# Side-chain changes in a minibinder against SepF

The target is the cell division protein SepF from the TACK group.

Target sequence: MPLRELSDLEEIKNEIKKGNVLILRVTPLASKSIEDVKRAVNELYEFAESISGDIARLGEERVVICPPNIRIWRENRQVSNKPLPTAA

Starting binder sequence: SSLEVTVRLSDGGPVLEAKNATEEAKEILREAFRRMRELVEKAETDEEKLEAVVEVINEVRKKLGGVIIYFKFEPLENQ

All structures and binding outcomes described here are computed rather than measured.

1. The first step makes I69L and F71P in the binder's third strand. Ile69 forms backbone hydrogen bonds with target Asn69 and Arg71 and rests against target Ile70, while Phe71 pairs with the backbone of target Arg71 and Trp73 and touches target Val64. Together the changes are expected to lower affinity. No reliable bound arrangement emerges. Proline lacks the amide hydrogen needed for strand pairing and is the likelier cause, although the two changes are not separated. The starting design remains the current lead.

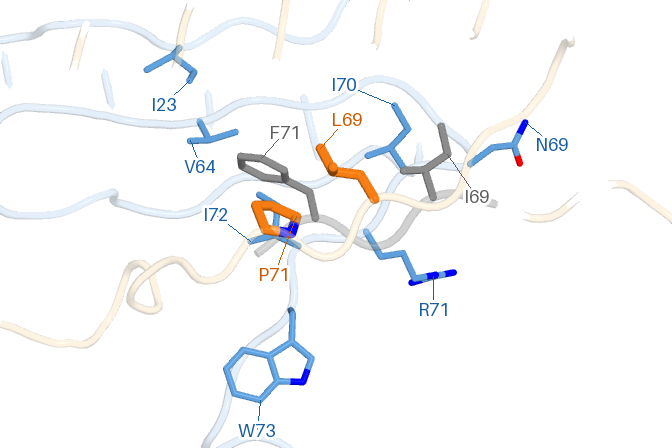
F71P and I69L, with old side chains in gray and new ones in orange, near target residues in blue, including Val64, Ile70, Arg71 and Trp73. In every panel, a dashed line is a polar contact in that particular model; the discussion ignores those that don't recur across predictions.

2. Y70N replaces a strand residue lying against target Arg71 and Trp73. L76V shortens a loop residue that touches target Leu58 and Arg62 and bonds to the backbone of target Gly59. The pair has essentially no effect on predicted binding and is not kept. The binder shifts, Val76 makes no lasting contact, and binder Lys72 loses its salt bridge to target Glu75. A new hydrogen bond from Asn70 to target Arg71 may offset these losses.

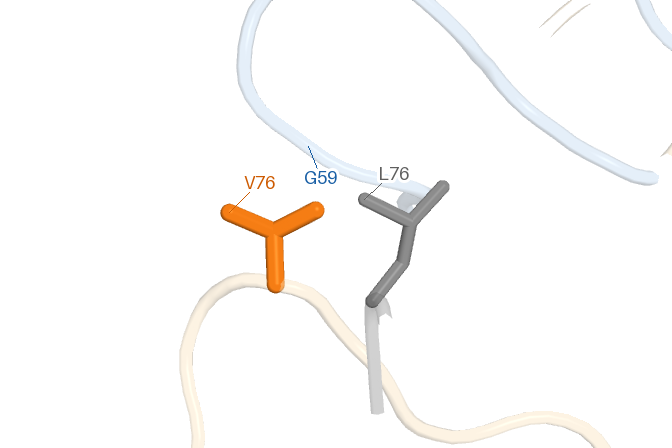
L76V near target Gly59, with the old binder superimposed on the new pose.

3. L76Y puts an aromatic ring at the same loop position, where leucine contacts target Leu58, Gly59 and Arg62. Following this change, the modelled complex is about equally stable. Tyr76 retains only the Leu58 contact, which suggests that either side chain can cover this nonpolar spot. The current lead is unchanged.

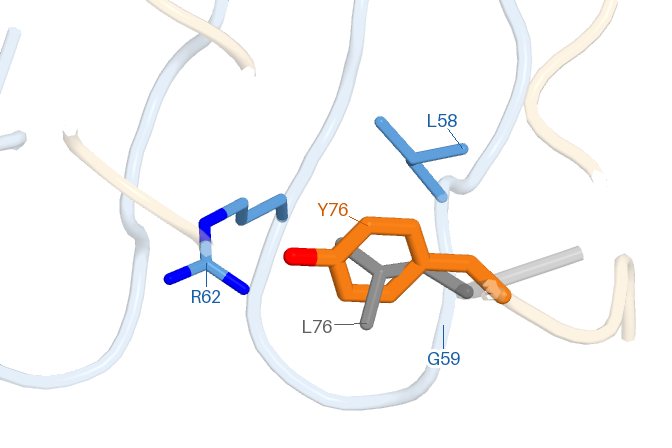
L76Y beside target Leu58, Gly59 and Arg62.

4. K72F replaces a third-strand lysine that lies against target Trp73 and forms a salt bridge with target Glu75. Should it be made, recognition of the target is predicted to continue much as before. The binder shifts, and Phe72 keeps the Trp73 contact without the salt bridge, so that charge pair appears dispensable. The change is not carried forward.

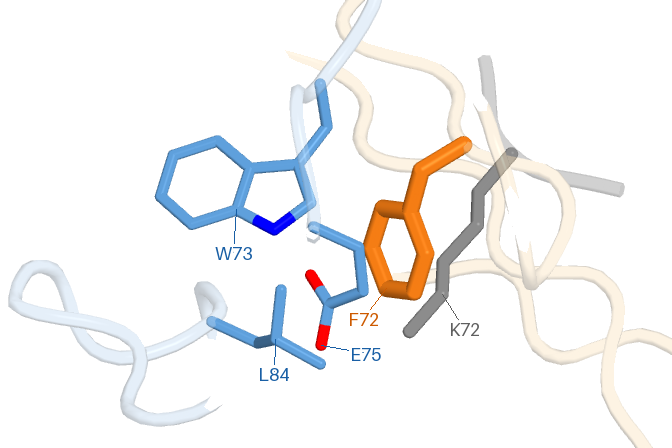
K72F with target Trp73, Glu75 and Leu84.

5. F71L exchanges the strand phenylalanine that touches target Val64 for a smaller aliphatic residue. This change in the binder is expected to raise affinity. Leu71 preserves the backbone hydrogen bonds to target Arg71 and Trp73, and its side chain now meets target Ile70. Leucine may fit more comfortably than a rigid ring beside the paired strands. This variant becomes the current lead.

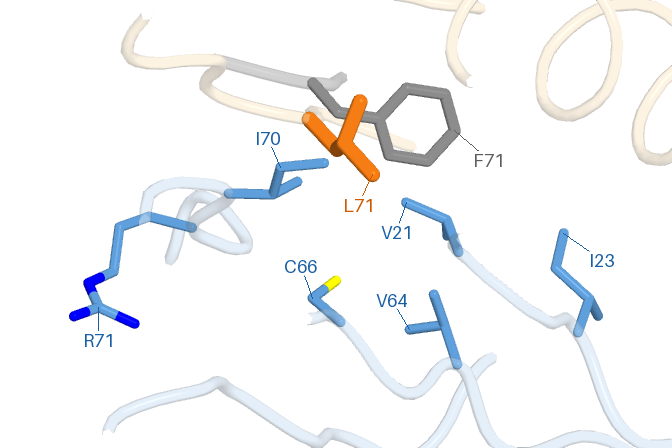
F71L among target Val21, Ile23, Val64 and Ile70.

6. L71I moves the branch point of the side chain that now rests on target Ile70. The change weakens predicted binding, and leucine stays. Ile71 has the same partners, and the binder even gains contacts, from Glu47 to target Arg25 and from Phe73 to target Val64. The contacts therefore do not explain the loss, though branching next to the backbone may suit this space poorly.

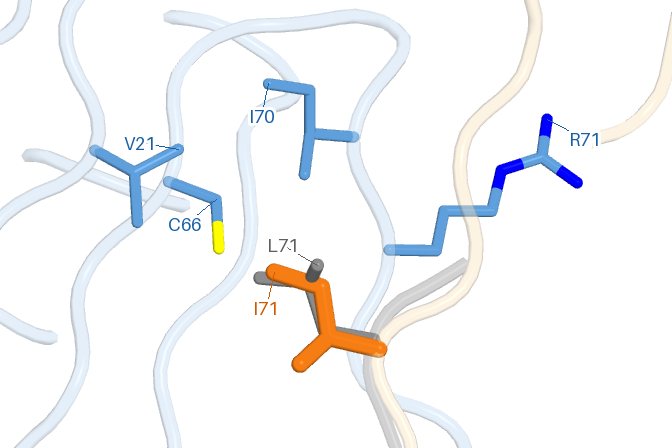
L71I with target Val21, Cys66, Ile70 and Arg71.

7. V67Y enlarges a loop residue that grazes target Asn69, and F73V shrinks a third-strand residue seated on target Leu58. With both in place, the complex is predicted to be much less stable, and neither is kept. The binder shifts, although both positions retain their partners. Valine may cover the nonpolar surface around Leu58 less fully, but a cost from Tyr67 cannot be excluded.

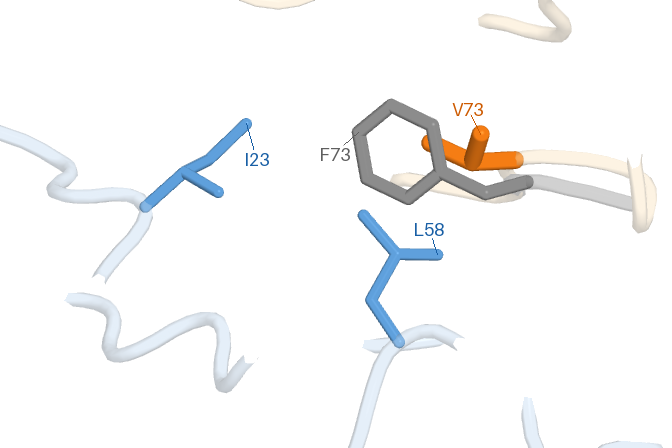
F73V near target Ile23 and Leu58.

8. P75D introduces a negative charge at a binder loop position with no persistent target contact. Should this change be made, recognition is expected to stay about the same. Asp75 also makes no lasting contact, which probably accounts for the tolerance. The current lead keeps proline.

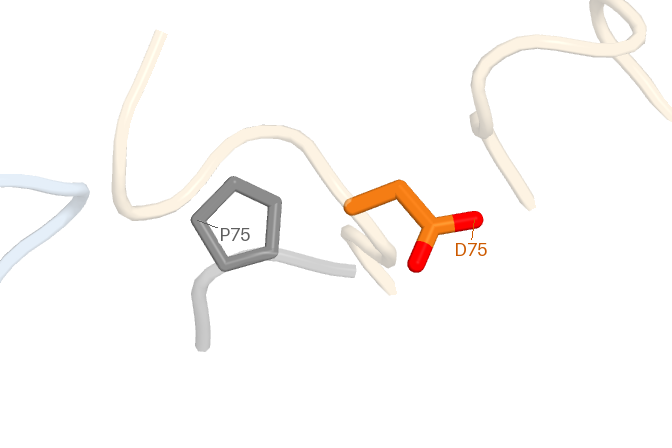
P75D, with the old binder superimposed on the new pose and no target residue near enough to draw.

9. E51I replaces a glutamate in the binder's second helix that hydrogen-bonds to the backbone of target Met1. It is expected to leave affinity intact. Ile51 has no consistent partner, so the lost bond seems to contribute little. The change is not adopted.

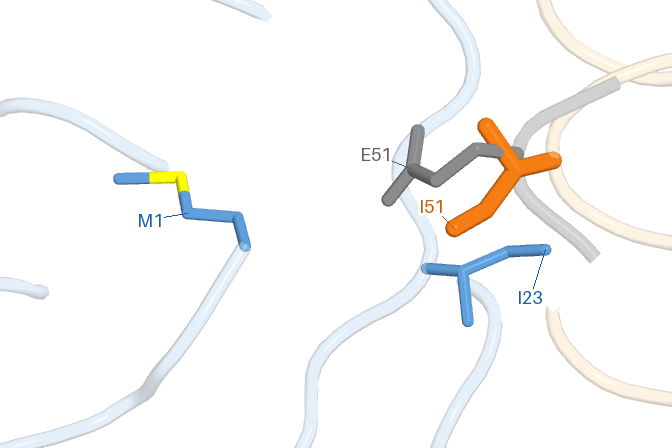
E51I near target Met1 and Ile23.

10. Y70E replaces the strand tyrosine, which in the current lead lies against target Arg71. The change improves computed binding. Glu70 forms a salt bridge with that arginine and also contacts target Trp73. Charge complementarity is the likely benefit, consistent with the lack of gain when neutral asparagine appears here in step 2. Y70E joins the current lead.

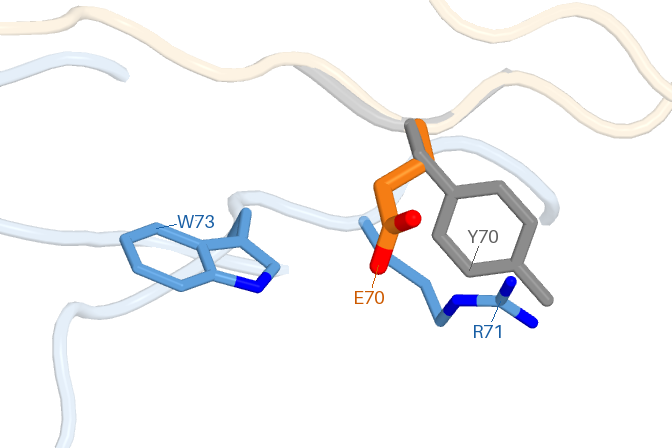
Y70E with target Arg71 and Trp73.

11. F73L removes the aromatic ring that the third strand presents to target Leu58. Following this change, the modelled complex is less stable, so phenylalanine stays. Leu73 still reaches Leu58, and the contacts alone do not show what is lost. Taken with step 7, the result suggests that a broad ring covers this surface better than a smaller aliphatic group.

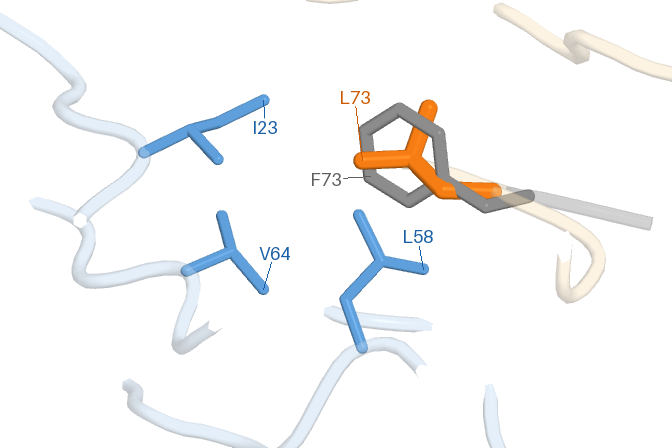
F73L among target Ile23, Leu58 and Val64.

12. L76Y returns, now in a binder whose Leu76 makes no lasting target contact. Should it be made here, recognition is predicted to improve. Tyr76 settles against target Leu58. In step 3 tyrosine only preserves this contact, whereas here it restores one that has lapsed, which may explain the different outcomes. The change is carried forward.

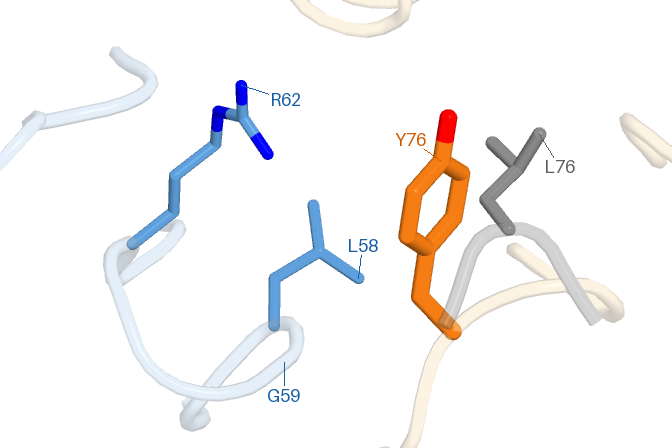
L76Y with target Leu58, Gly59 and Arg62.

13. P14V alters a second-strand residue with no regular target partner, and E47D shortens a second-helix glutamate that forms salt bridges with target Arg25 and Arg62. The two are expected to raise affinity, and both enter the current lead. Val14 remains unengaged, Asp47 keeps only the Arg62 bridge, and binder Leu71 gains contact with target Ile72. Closer seating of the third strand may be responsible, but neither change can be credited alone.

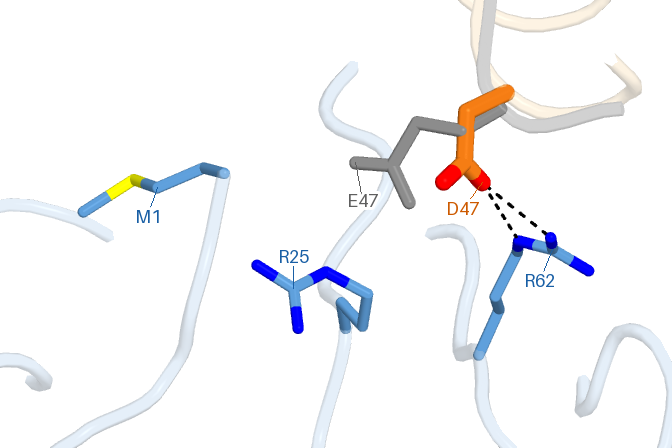
E47D near target Met1, Arg25 and Arg62.

14. L50N replaces a second-helix leucine lying against target Ile23 and Arg62. E70K reverses the charge of the glutamate that pairs with target Arg71 and touches target Trp73. The combination greatly weakens predicted binding and is discarded. The binder can no longer be placed with confidence. Either change could contribute, since asparagine brings a polar amide to a nonpolar contact and lysine would face a like charge.

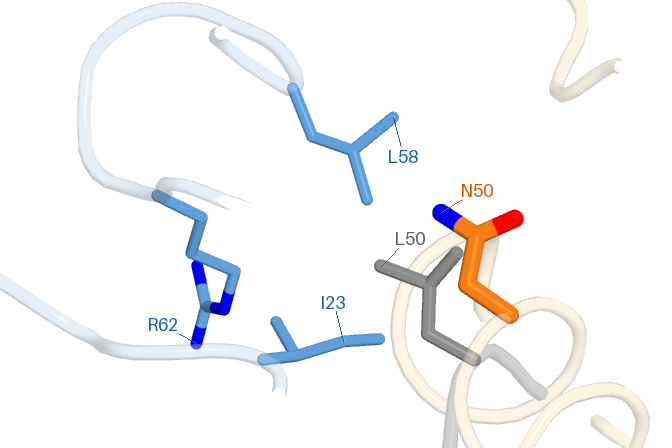
L50N with target Ile23, Leu58 and Arg62.

15. I69D and E70L alter neighbours in the third strand. Ile69 rests on target Ile70 and pairs with the backbone of target Asn69 and Arg71, while Glu70 holds the salt bridge to that arginine. Following these changes, the computed complex is far less stable. Asp69 only brushes target Asn69, and Leu70 touches Arg71 without a charge pair. The strand appears to slip by two residues: binder Leu71 now bonds to target Asn69, and binder Phe73 bonds to target Arg71 and Trp73 and leaves target Leu58. Losing both a nonpolar anchor and the salt bridge plausibly permits the slip. Neither change is kept.

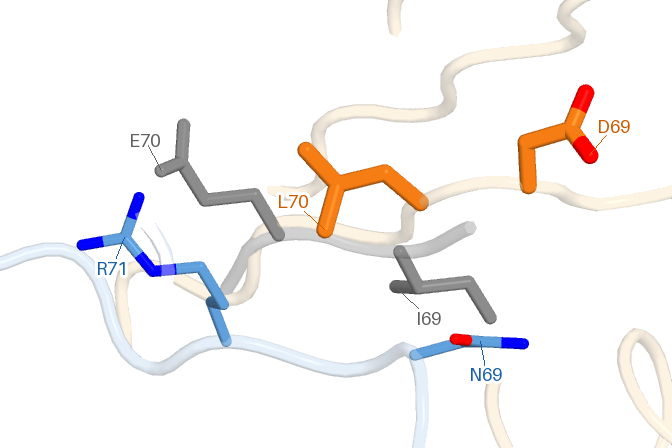
I69D and E70L near target Asn69 and Arg71, with the old binder superimposed on the new pose.

16. L71Y replaces the strand leucine that contacts target Ile70 and Ile72 and pairs with the backbone of target Arg71 and Trp73. Should it be made, recognition is expected to deteriorate sharply. No dependable binding mode is found. Since even phenylalanine fares less well than leucine here, a ring bearing a polar hydroxyl probably overfills a nonpolar space. The current lead retains Leu71.

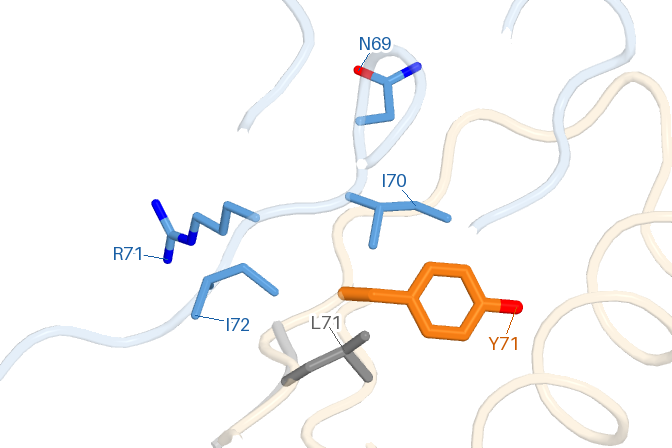
L71Y overlaid on the earlier design's pose, with target Asn69, Ile70, Arg71 and Ile72.

17. D47G and R61H both lie in the second helix. Asp47 forms a salt bridge with target Arg62, while Arg61 hydrogen-bonds to the backbone of target Gly19 and Pro68 and lies along target Pro67 and Ile70. The changes are expected to raise affinity, and both are kept. Gly47 scarcely reaches Arg62, and binder Leu50 also loses touch with it. His61 retains the Gly19 bond and the Ile70 contact and now sits against Gly19, while binder Asn58 gains side-chain packing against target Val21. Snugger packing at this end of the helix may outweigh the lost salt bridge, though the individual contributions are unresolved.

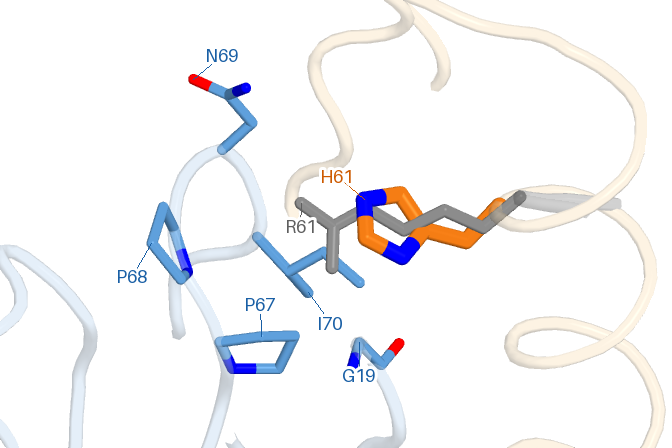
R61H with target Gly19, Pro67, Pro68 and Ile70.

18. V54A trims a second-helix residue that contacts target Val21 and Ile23. It has no appreciable effect on predicted binding and is not adopted. Ala54 keeps only the Ile23 contact, binder Leu71 loses target Ile72, and binder Phe73 gains target Val64. The nonpolar cluster seems able to rearrange around the smaller side chain.

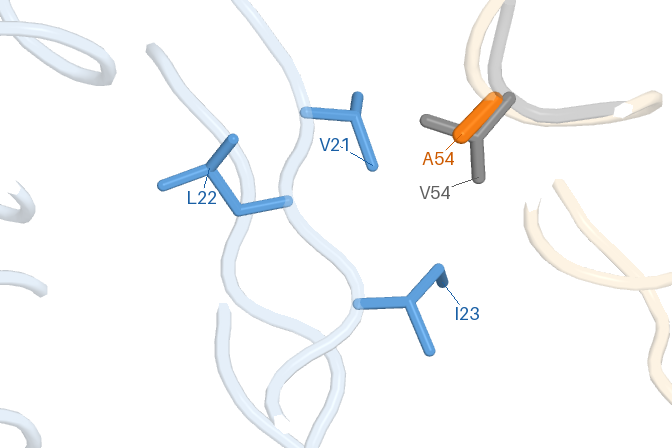
V54A beside target Val21, Leu22 and Ile23.

The best design is the lead from step 17, which differs from the start by P14V, E47G, R61H, Y70E, F71L and L76Y. It is predicted to bind far better than the starting design, and its interface is modelled with confidence.

Final binder sequence: SSLEVTVRLSDGGVVLEAKNATEEAKEILREAFRRMRELVEKAETDGEKLEAVVEVINEVHKKLGGVIIELKFEPYENQ

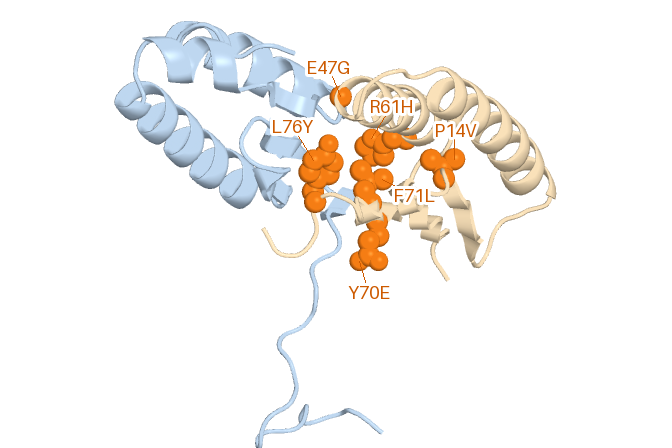
The whole final complex, with the target in pale blue, the binder in pale orange and the side chains that differ from the start as orange spheres.

The predictions favor a binder whose third strand pairs, through the backbone of residues 69 and 71, with target Asn69, Arg71 and Trp73. Along this binder strand they favor nonpolar Ile69, an acidic Glu70 facing target Arg71, Leu71 against target Ile70 and Ile72, and aromatic Phe73 on target Leu58. Tyrosine at binder position 76 helps when the loop otherwise fails to reach that leucine.

On the second helix, the favored design sets nonpolar Leu50 and Val54 against target Ile23, with alanine tolerated at 54, while Asn58 and His61 hydrogen-bond to the backbone of target Val21 and Gly19, respectively. The salt bridges from binder positions 47 and 72 and the hydrogen bond from 51 appear dispensable. The predictions disfavor isoleucine or aromatic rings at 71 and smaller aliphatic residues at 73. On the less certain evidence of paired changes, they also disfavor proline in the pairing strand, polar residues at 50 or 69, and a positive charge at 70.